# Fitting a minibinder to BolA-like protein 2

The surface we are covering has two parts: a helical face that mixes greasy and charged side chains, and beside it the exposed edge of a beta sheet. It belongs to BolA-like protein 2 from Lygus hesperus.

Here is the target: MAITAEHLHQVLHKGIKYNNLIIQDITNPNCGTSFNIYMCSPTFDSLNMVKRHRMVYSILENEMPNIHALTLKLWSTEEWPRNSASIPTHLLNSDYGPSNGQDSNM

And here is our starting minibinder, 89 residues long: MILDAEFKEIDGELYGEVDVFDDNGNYLETGPGELFKLKKSDAAFLILFSADESKNESTAYPISEKDYEKLRKKPARVRIKDDEASLIN

In silico complex, binder last:
Amino acid sequence: MAITAEHLHQVLHKGIKYNNLIIQDITNPNCGTSFNIYMCSPTFDSLNMVKRHRMVYSILENEMPNIHALTLKLWSTEEWPRNSASIPTHLLNSDYGPSNGQDSNM
Amino acid sequence: MILDAEFKEIDGELYGEVDVFDDNGNYLETGPGELFKLKKSDAAFLILFSADESKNESTAYPISEKDYEKLRKKPARVRIKDDEASLIN
Repeated sequence: MAITAEHLHQVLHKGIKYNNLIIQDITNPNCGTSFNIYMCSPTFDSLNMVKRHRMVYSILENEMPNIHALTLKLWSTEEWPRNSASIPTHLLNSDYGPSNGQDSNM
Repeated sequence: MILDAEFKEIDGELYGEVDVFDDNGNYLETGPGELFKLKKSDAAFLILFSADESKNESTAYPISEKDYEKLRKKPARVRIKDDEASLIN
């Protein structure tokens, strides 16, 4: 079963609140399915690096056996402005945006 | 890339520090690591975190169940090749 970025998006959408989510498919000819995931989440504001990454890997538990390589870059809301500058600019158009949409839009 | 890794169980999780070397044995960095095994399958991963904590970056490398069981019990040297982790003697 092939894992797609859209599948990963749907799983992450159900599992964690996020402000920004970018999923980059980096599969190369010598490797199986591989991704970079960039996420900013207020959930990470209270978690250290290891706990953030463990949370996301646990959310993706059913997908991990079918992913050859996965790199996660997980930032708190305070860390996003500085670290997002390091994201290749062509990937910024792929940001899914806030997970809740604008439900507080009144 | 070559890793010297030792993991300890903390609250049911396997964490430790990982010394990272290039293929020629030159030291590169020391950062956190984790051994992670999925509950429903035999799939296991060595998770390597960036030594620069501000990056909040990790990569999960598949590792065989046989090598996982050895590494959880004692320190070992690990080769990362083609995005897969395996023990070396």

The binder lays a strand along target residues Leu70 to Leu74, while its neighbouring strands and loops cover the helical face, from the target's Met49 to Pro65. Nothing here is measured: the structures are computed, and we infer each swap's effect from how a model rates the interface. Every candidate is built on, and compared with, the best design so far, which we call the parent.

## The rim around the target's His68

We begin with Asp83Gly, in a binder loop where the aspartate rests against the target's His68 and Ala69. The swap is predicted to be neutral. Glycine only grazes His68, and the binder's Glu84 loses its packing there too, so these contacts seem to be worth little.

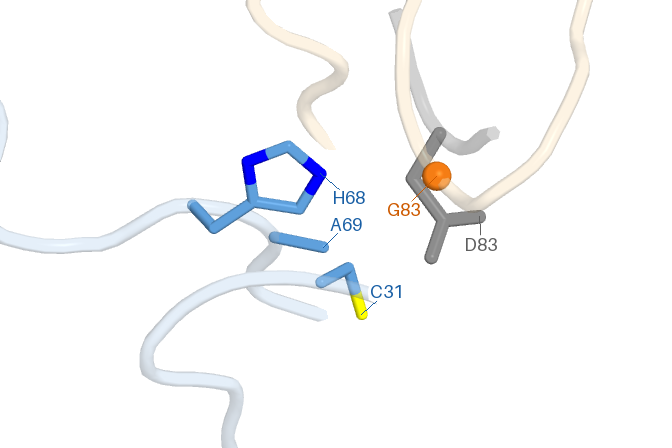
Asp83Gly beside target residues Cys31, His68 and Ala69, with the old side chain gray, the new one orange and the target's residues blue. The close-ups each come from a single predicted structure, whose polar contacts are dashed; the description keeps to bonds found in a majority of the models.

Next door, Glu84Thr replaces a binder strand residue that leans on the same histidine. Again the prediction is neutral. The shorter threonine hardly reaches the ring, which supports the idea of a forgiving rim. We keep the starting design.

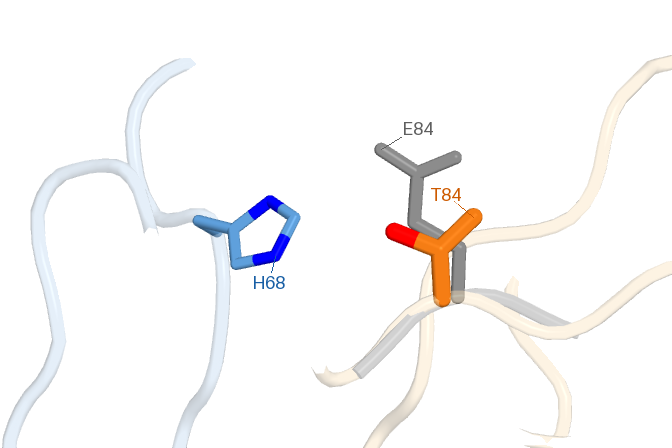
Glu84Thr with the target's His68.

## Along the paired strands

Now consider Asn56Ser, in the loop leading into the binder's pairing strand. The asparagine hydrogen-bonds to the target's Arg52 and Glu79, while its backbone bonds to His53 and the backbone of Leu74. This swap is predicted to be beneficial, and the candidate becomes the parent. Serine keeps the backbone bonds and trades Arg52 and Glu79 for side-chain bonds to His53 and the Leu74 backbone. Its short hydroxyl probably fastens the end of the strand more snugly.

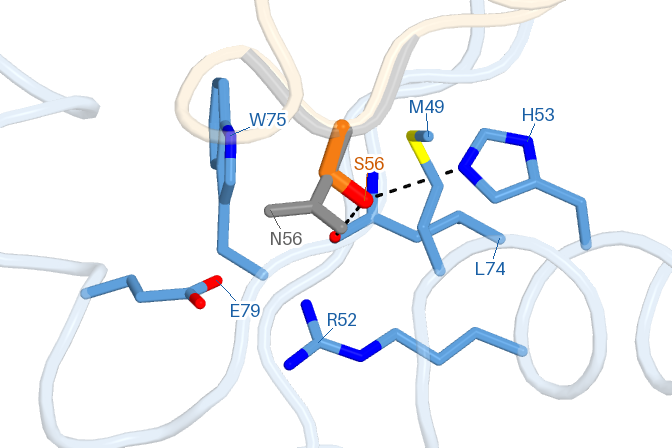
Asn56Ser among target residues Arg52, His53, Leu74 and Glu79.

At the strand's other end, Pro62Gln replaces a proline that, in this parent, just brushes the target's His68. The predicted effect is neutral, so the parent stays. Glutamine has the backbone NH that proline lacks, and it pairs with the backbone of His68 while its side chain bonds to the backbone of the target's Ile67. Extra hydrogen bonds do not automatically pay.

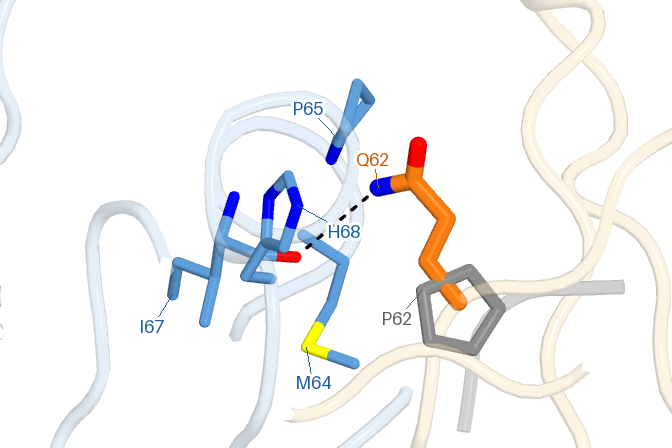
Pro62Gln near target residues Met64, Pro65, Ile67 and His68.

The next candidate combines Phe45Ile and Ser56Ile. The binder's Phe45 sits in a strand against the target's Met64, and Ser56 holds His53 and Leu74. Together the swaps are predicted to be strongly deleterious. The model finds no convincing placement for the binder, so we have no new contacts to read. Losing an aromatic ring, losing the hydroxyl, or both could be responsible.

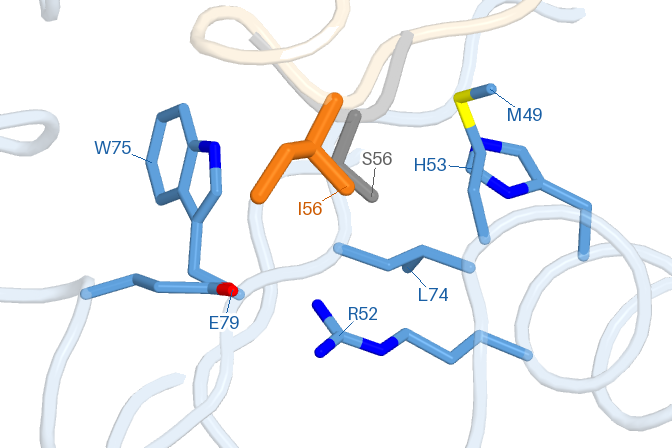
Ser56Ile with target residues Met49, His53, Leu74 and Trp75.

Glu57Gln removes a charge from the binder's pairing strand, where glutamate lies against the target's Thr71 and Lys73. It comes out neutral in the prediction and is set aside. Glutamine packs on the same residues, suggesting that the charge adds little despite the nearby lysine.

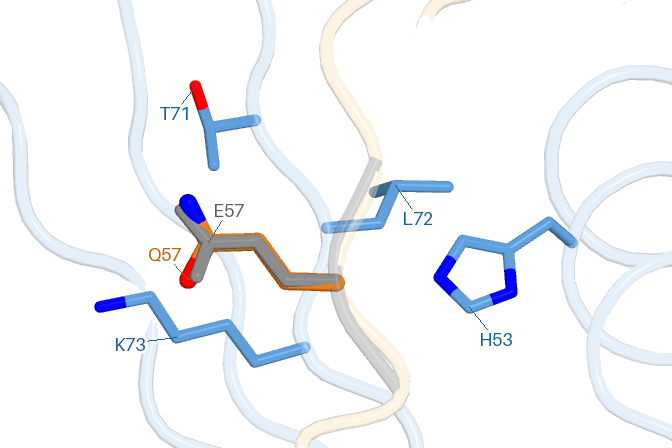
Glu57Gln next to target residues Thr71 and Lys73.

## The binder's loops and their neighbours

With Lys55Tyr we change a binder loop residue whose backbone hydrogen-bonds to the target's Trp75. The swap is predicted to be deleterious. Tyrosine finds no lasting contact, the binder's Glu53 leaves the target's Met49, and the binder's Ser56 loses its side-chain bond to His53. The binder's Phe36 gains packing on the target's Tyr57, but that apparently cannot offset a disturbed loop.

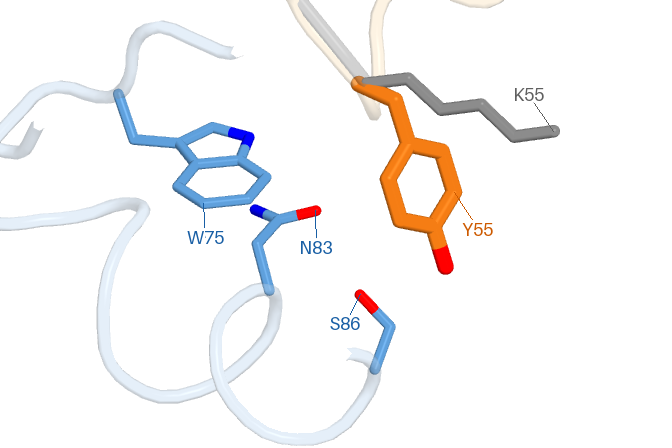
Lys55Tyr near target residues Trp75, Asn83 and Ser86.

Ser56Phe puts a ring in place of the hydroxyl that bonds to the target's His53 and Leu74. Here the model predicts a deleterious effect. Phenylalanine keeps the backbone bonds and packs on the target's Met49, Arg52, Trp75 and Glu79, and the binder's Ser58 adds a backbone bond to His53. That broader contact seems a poor exchange for a well-placed hydroxyl.

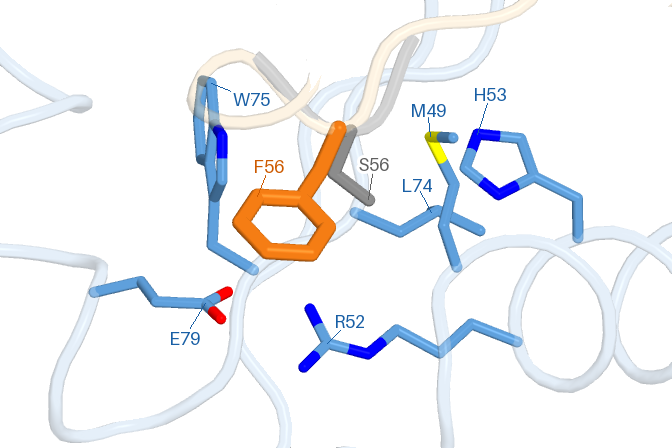
Ser56Phe among target residues Met49, Arg52, Trp75 and Glu79.

In another binder loop, Lys39Glu reverses the charge of a residue that skims the target's Glu61. The reversal is predicted to be neutral. Glutamate stays just as loosely in touch, so the charges probably interact too little to matter. Our parent is still the Asn56Ser design.

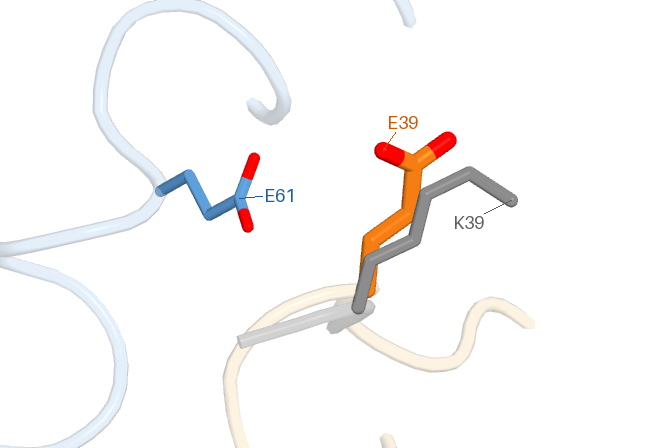
Lys39Glu with the target's Glu61.

Now we take Phe49Ile together with Ser56Val. From its strand, the binder's Phe49 covers the target's Met49, Val50 and His53, while Ser56 bonds to His53 and Leu74. The combination is predicted to be deleterious. Isoleucine no longer reaches His53, and valine gives up the serine's hydrogen bonds to rest on the target's Met49 and Trp75. The binder's Glu53 and Lys55 also let go, although its Glu57 gains a salt bridge to the target's Lys73 and its Ser58 a backbone bond to His53. We cannot divide the blame between the swaps.

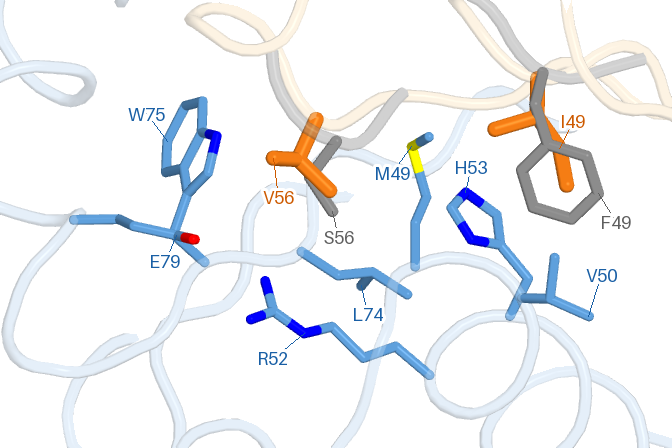
Ser56Val and Phe49Ile with target residues Met49, Val50, His53, Leu74 and Trp75.

## Side chains at the sheet edge

Thr59Leu falls in the middle of the binder's pairing strand, where threonine hydrogen-bonds to the target's Thr71. Its predicted effect is deleterious. Leucine packs against Thr71 but has no polar group to offer, so the lost bond is a likely cause. Leucine also favors strands less than threonine does.

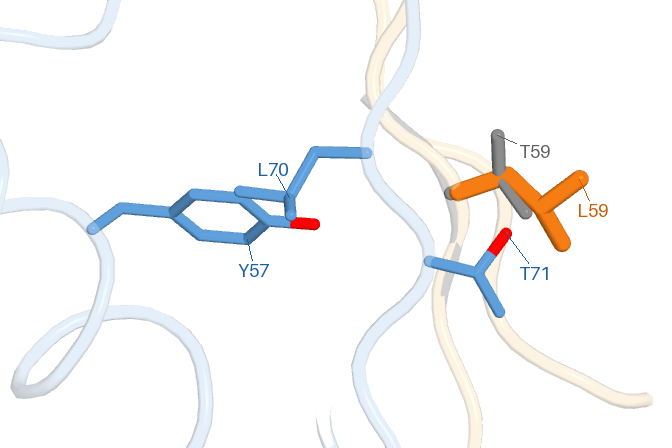
Thr59Leu with target residues Tyr57, Leu70 and Thr71.

Ser56Thr adds just a methyl group to the side chain that bonds to the target's His53 and Leu74. This swap is predicted to be deleterious as well. Threonine keeps its bonds to Leu74, bonds to the target's Trp75 and touches Met49, but its side chain no longer bonds to His53. Contacts gained elsewhere, with the target's Tyr57 and Glu61, do not make up for it. The site seems to want a hydroxyl small enough to reach both His53 and Leu74, so serine stays.

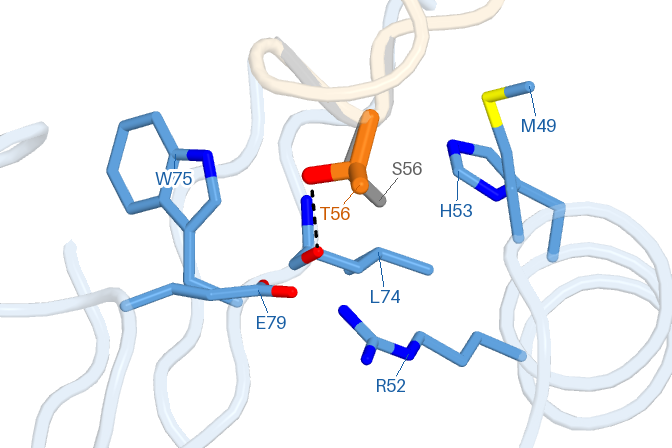
Ser56Thr among target residues Met49, His53, Leu74 and Trp75.

## The helical face and its surroundings

The binder's Glu13, on a strand, lies against the target's Arg54 and forms a salt bridge with it. We try Glu13Gln, and the prediction is neutral, leaving the parent unchanged. Glutamine keeps the packing without the bridge, which suggests this charge pair is dispensable.

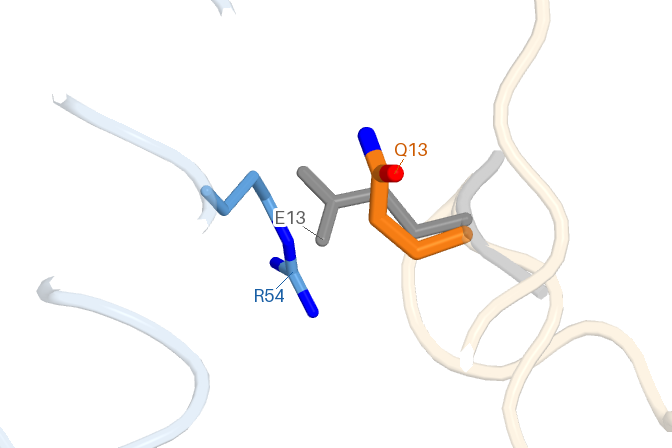
Glu13Gln against the target's Arg54.

The following candidate carries Phe36Leu and Asp83Asn. The binder's Phe36 packs from a strand onto the target's Arg54, and its Asp83 rests on His68 and Ala69. This pair is predicted to be beneficial, and both swaps go into the new parent. Leucine packs on the target's Met64 instead, a natural hydrophobic partner, while asparagine keeps the aspartate's contacts without its charge. Either could help, and neither is tested alone.

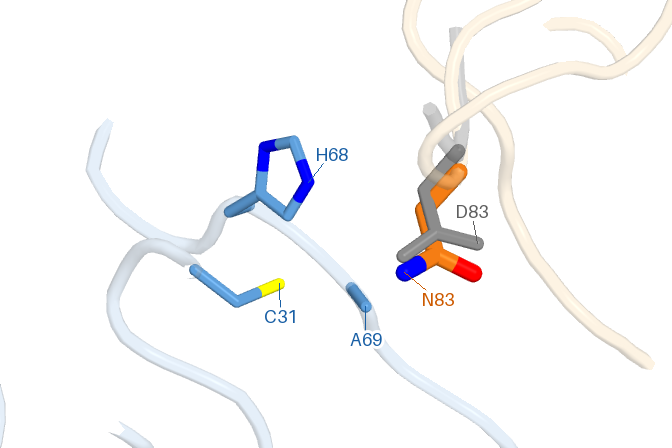
Asp83Asn beside target residues Cys31, His68 and Ala69.

Back at the sheet edge, Thr59His replaces the binder's hydrogen-bond partner for the target's Thr71. The model predicts a neutral result, and we keep threonine. Histidine preserves the bond. Set beside the leucine candidate, this suggests that hydrogen bonding matters more here than size.

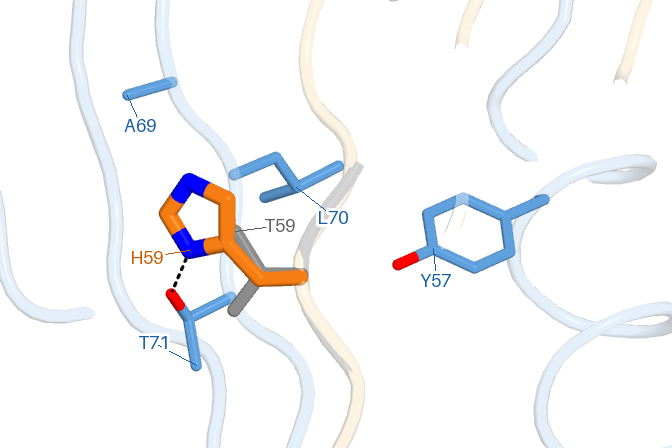
Thr59His with target residues Tyr57, Leu70 and Thr71.

Tyr15Ile removes a binder strand's aromatic ring from the target's Val50. The change is predicted to be neutral and is not kept. Isoleucine scarcely reaches the valine, so close packing from this position appears optional.

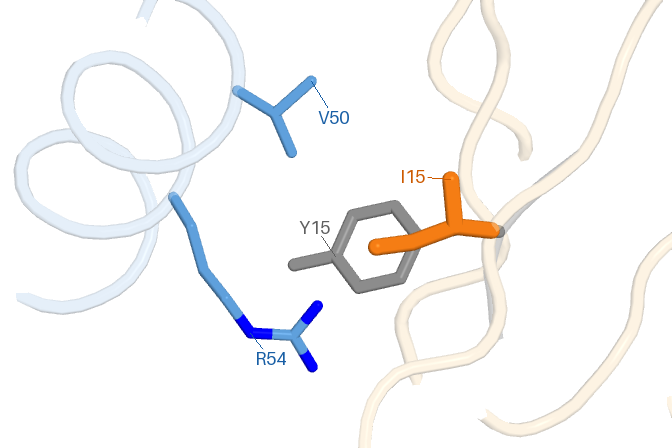
Tyr15Ile near target residues Val50 and Arg54.

## Contacts with the target's Trp75, Glu61 and Arg54

We revisit Lys55Tyr in the current parent, where the lysine's backbone still bonds to the target's Trp75. Once more the swap is predicted to be deleterious. Tyrosine only glances off the target's Trp75 and Asn83. In both backgrounds the backbone bond disappears and the binder's Glu53 leaves the target's Met49, which points to a shift in the loop.

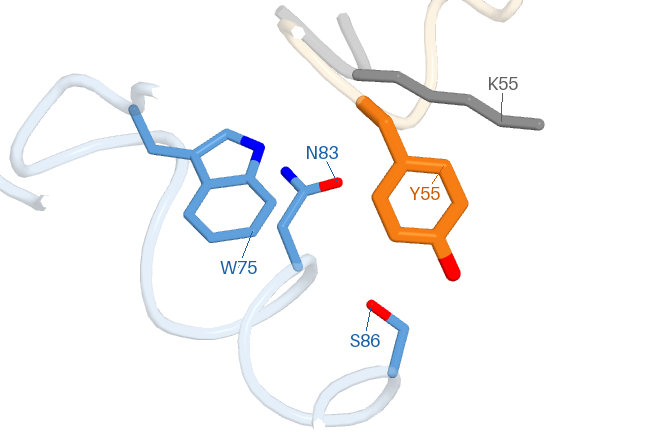
Lys55Tyr in the current parent, near target residues Trp75, Asn83 and Ser86.

Lys39Gly removes the binder side chain that lightly touches the target's Glu61. Neutral is the prediction, so lysine stays. Glycine bonds to Glu61 through its backbone, and the binder's Leu38 moves from the target's Pro65 to Tyr57, while its Leu36 leaves Met64. These gains and losses may simply cancel.

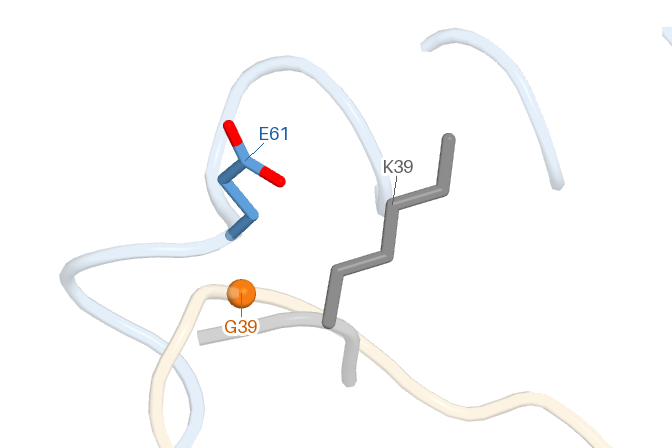
Lys39Gly with the target's Glu61.

Glu13Phe places an aromatic ring where the binder's glutamate packs and forms a salt bridge with the target's Arg54. The swap is predicted to be beneficial, and we keep it. Phenylalanine packs on the arginine, although the binder's Leu38 loses the target's Met64 and the binder's Asn83 loses His68. The glutamine candidate suggests that removing the charge is not enough. More likely the ring itself helps, through broader packing or a cation–pi interaction.

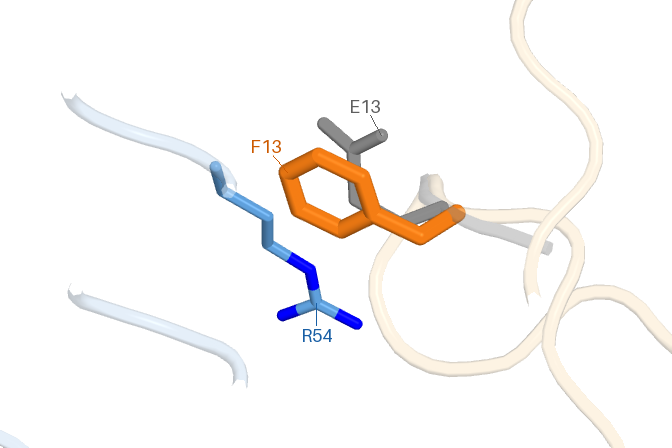
Glu13Phe against the target's Arg54.

## What this surface wants

That candidate is the best overall, carrying Glu13Phe, Phe36Leu, Asn56Ser and Asp83Asn. It is predicted to be far better than the starting design, and the model is confident of its interface.

Its sequence is: MILDAEFKEIDGFLYGEVDVFDDNGNYLETGPGELLKLKKSDAAFLILFSADESKSESTAYPISEKDYEKLRKKPARVRIKDNEASLIN

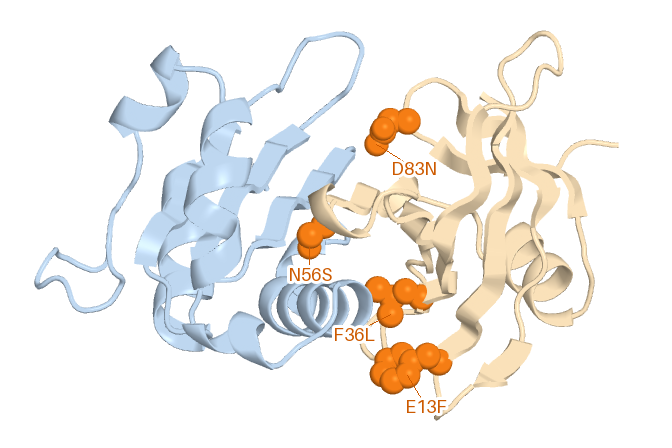
The whole final complex, with the target pale blue, the binder pale orange and the side chains that differ from the start as orange spheres.

The predictions favor a binder whose residues 56, 58 and 60 pair backbone to backbone with the target's Leu74, Leu72 and Leu70. Side chains along this edge are mostly polar: a small serine at binder position 56, the untested Ser58 bonding to the target's His53 and Tyr57, and a hydrogen-bonding residue at binder position 59 opposite Thr71.

Over the helical face, the favored design is largely hydrophobic. An aromatic ring at binder position 13 meets the target's Arg54, while the binder's Glu34 supplies a salt bridge. The binder's Leu36 and Phe45 cover Met64, its Ile47 meets Tyr57, and its Phe49 spans Met49, Val50 and His53, though their individual contributions remain unresolved. Binder positions 15, 39, 57, 62, 83 and 84 tolerate the swaps we try.

The predictions argue against bulkier or branched side chains at binder position 56, a purely greasy one at 59, and a tyrosine at 55 that unsettles the loop. Above all, they favor keeping the hydrogen bonds at the sheet edge over trading them for more packing.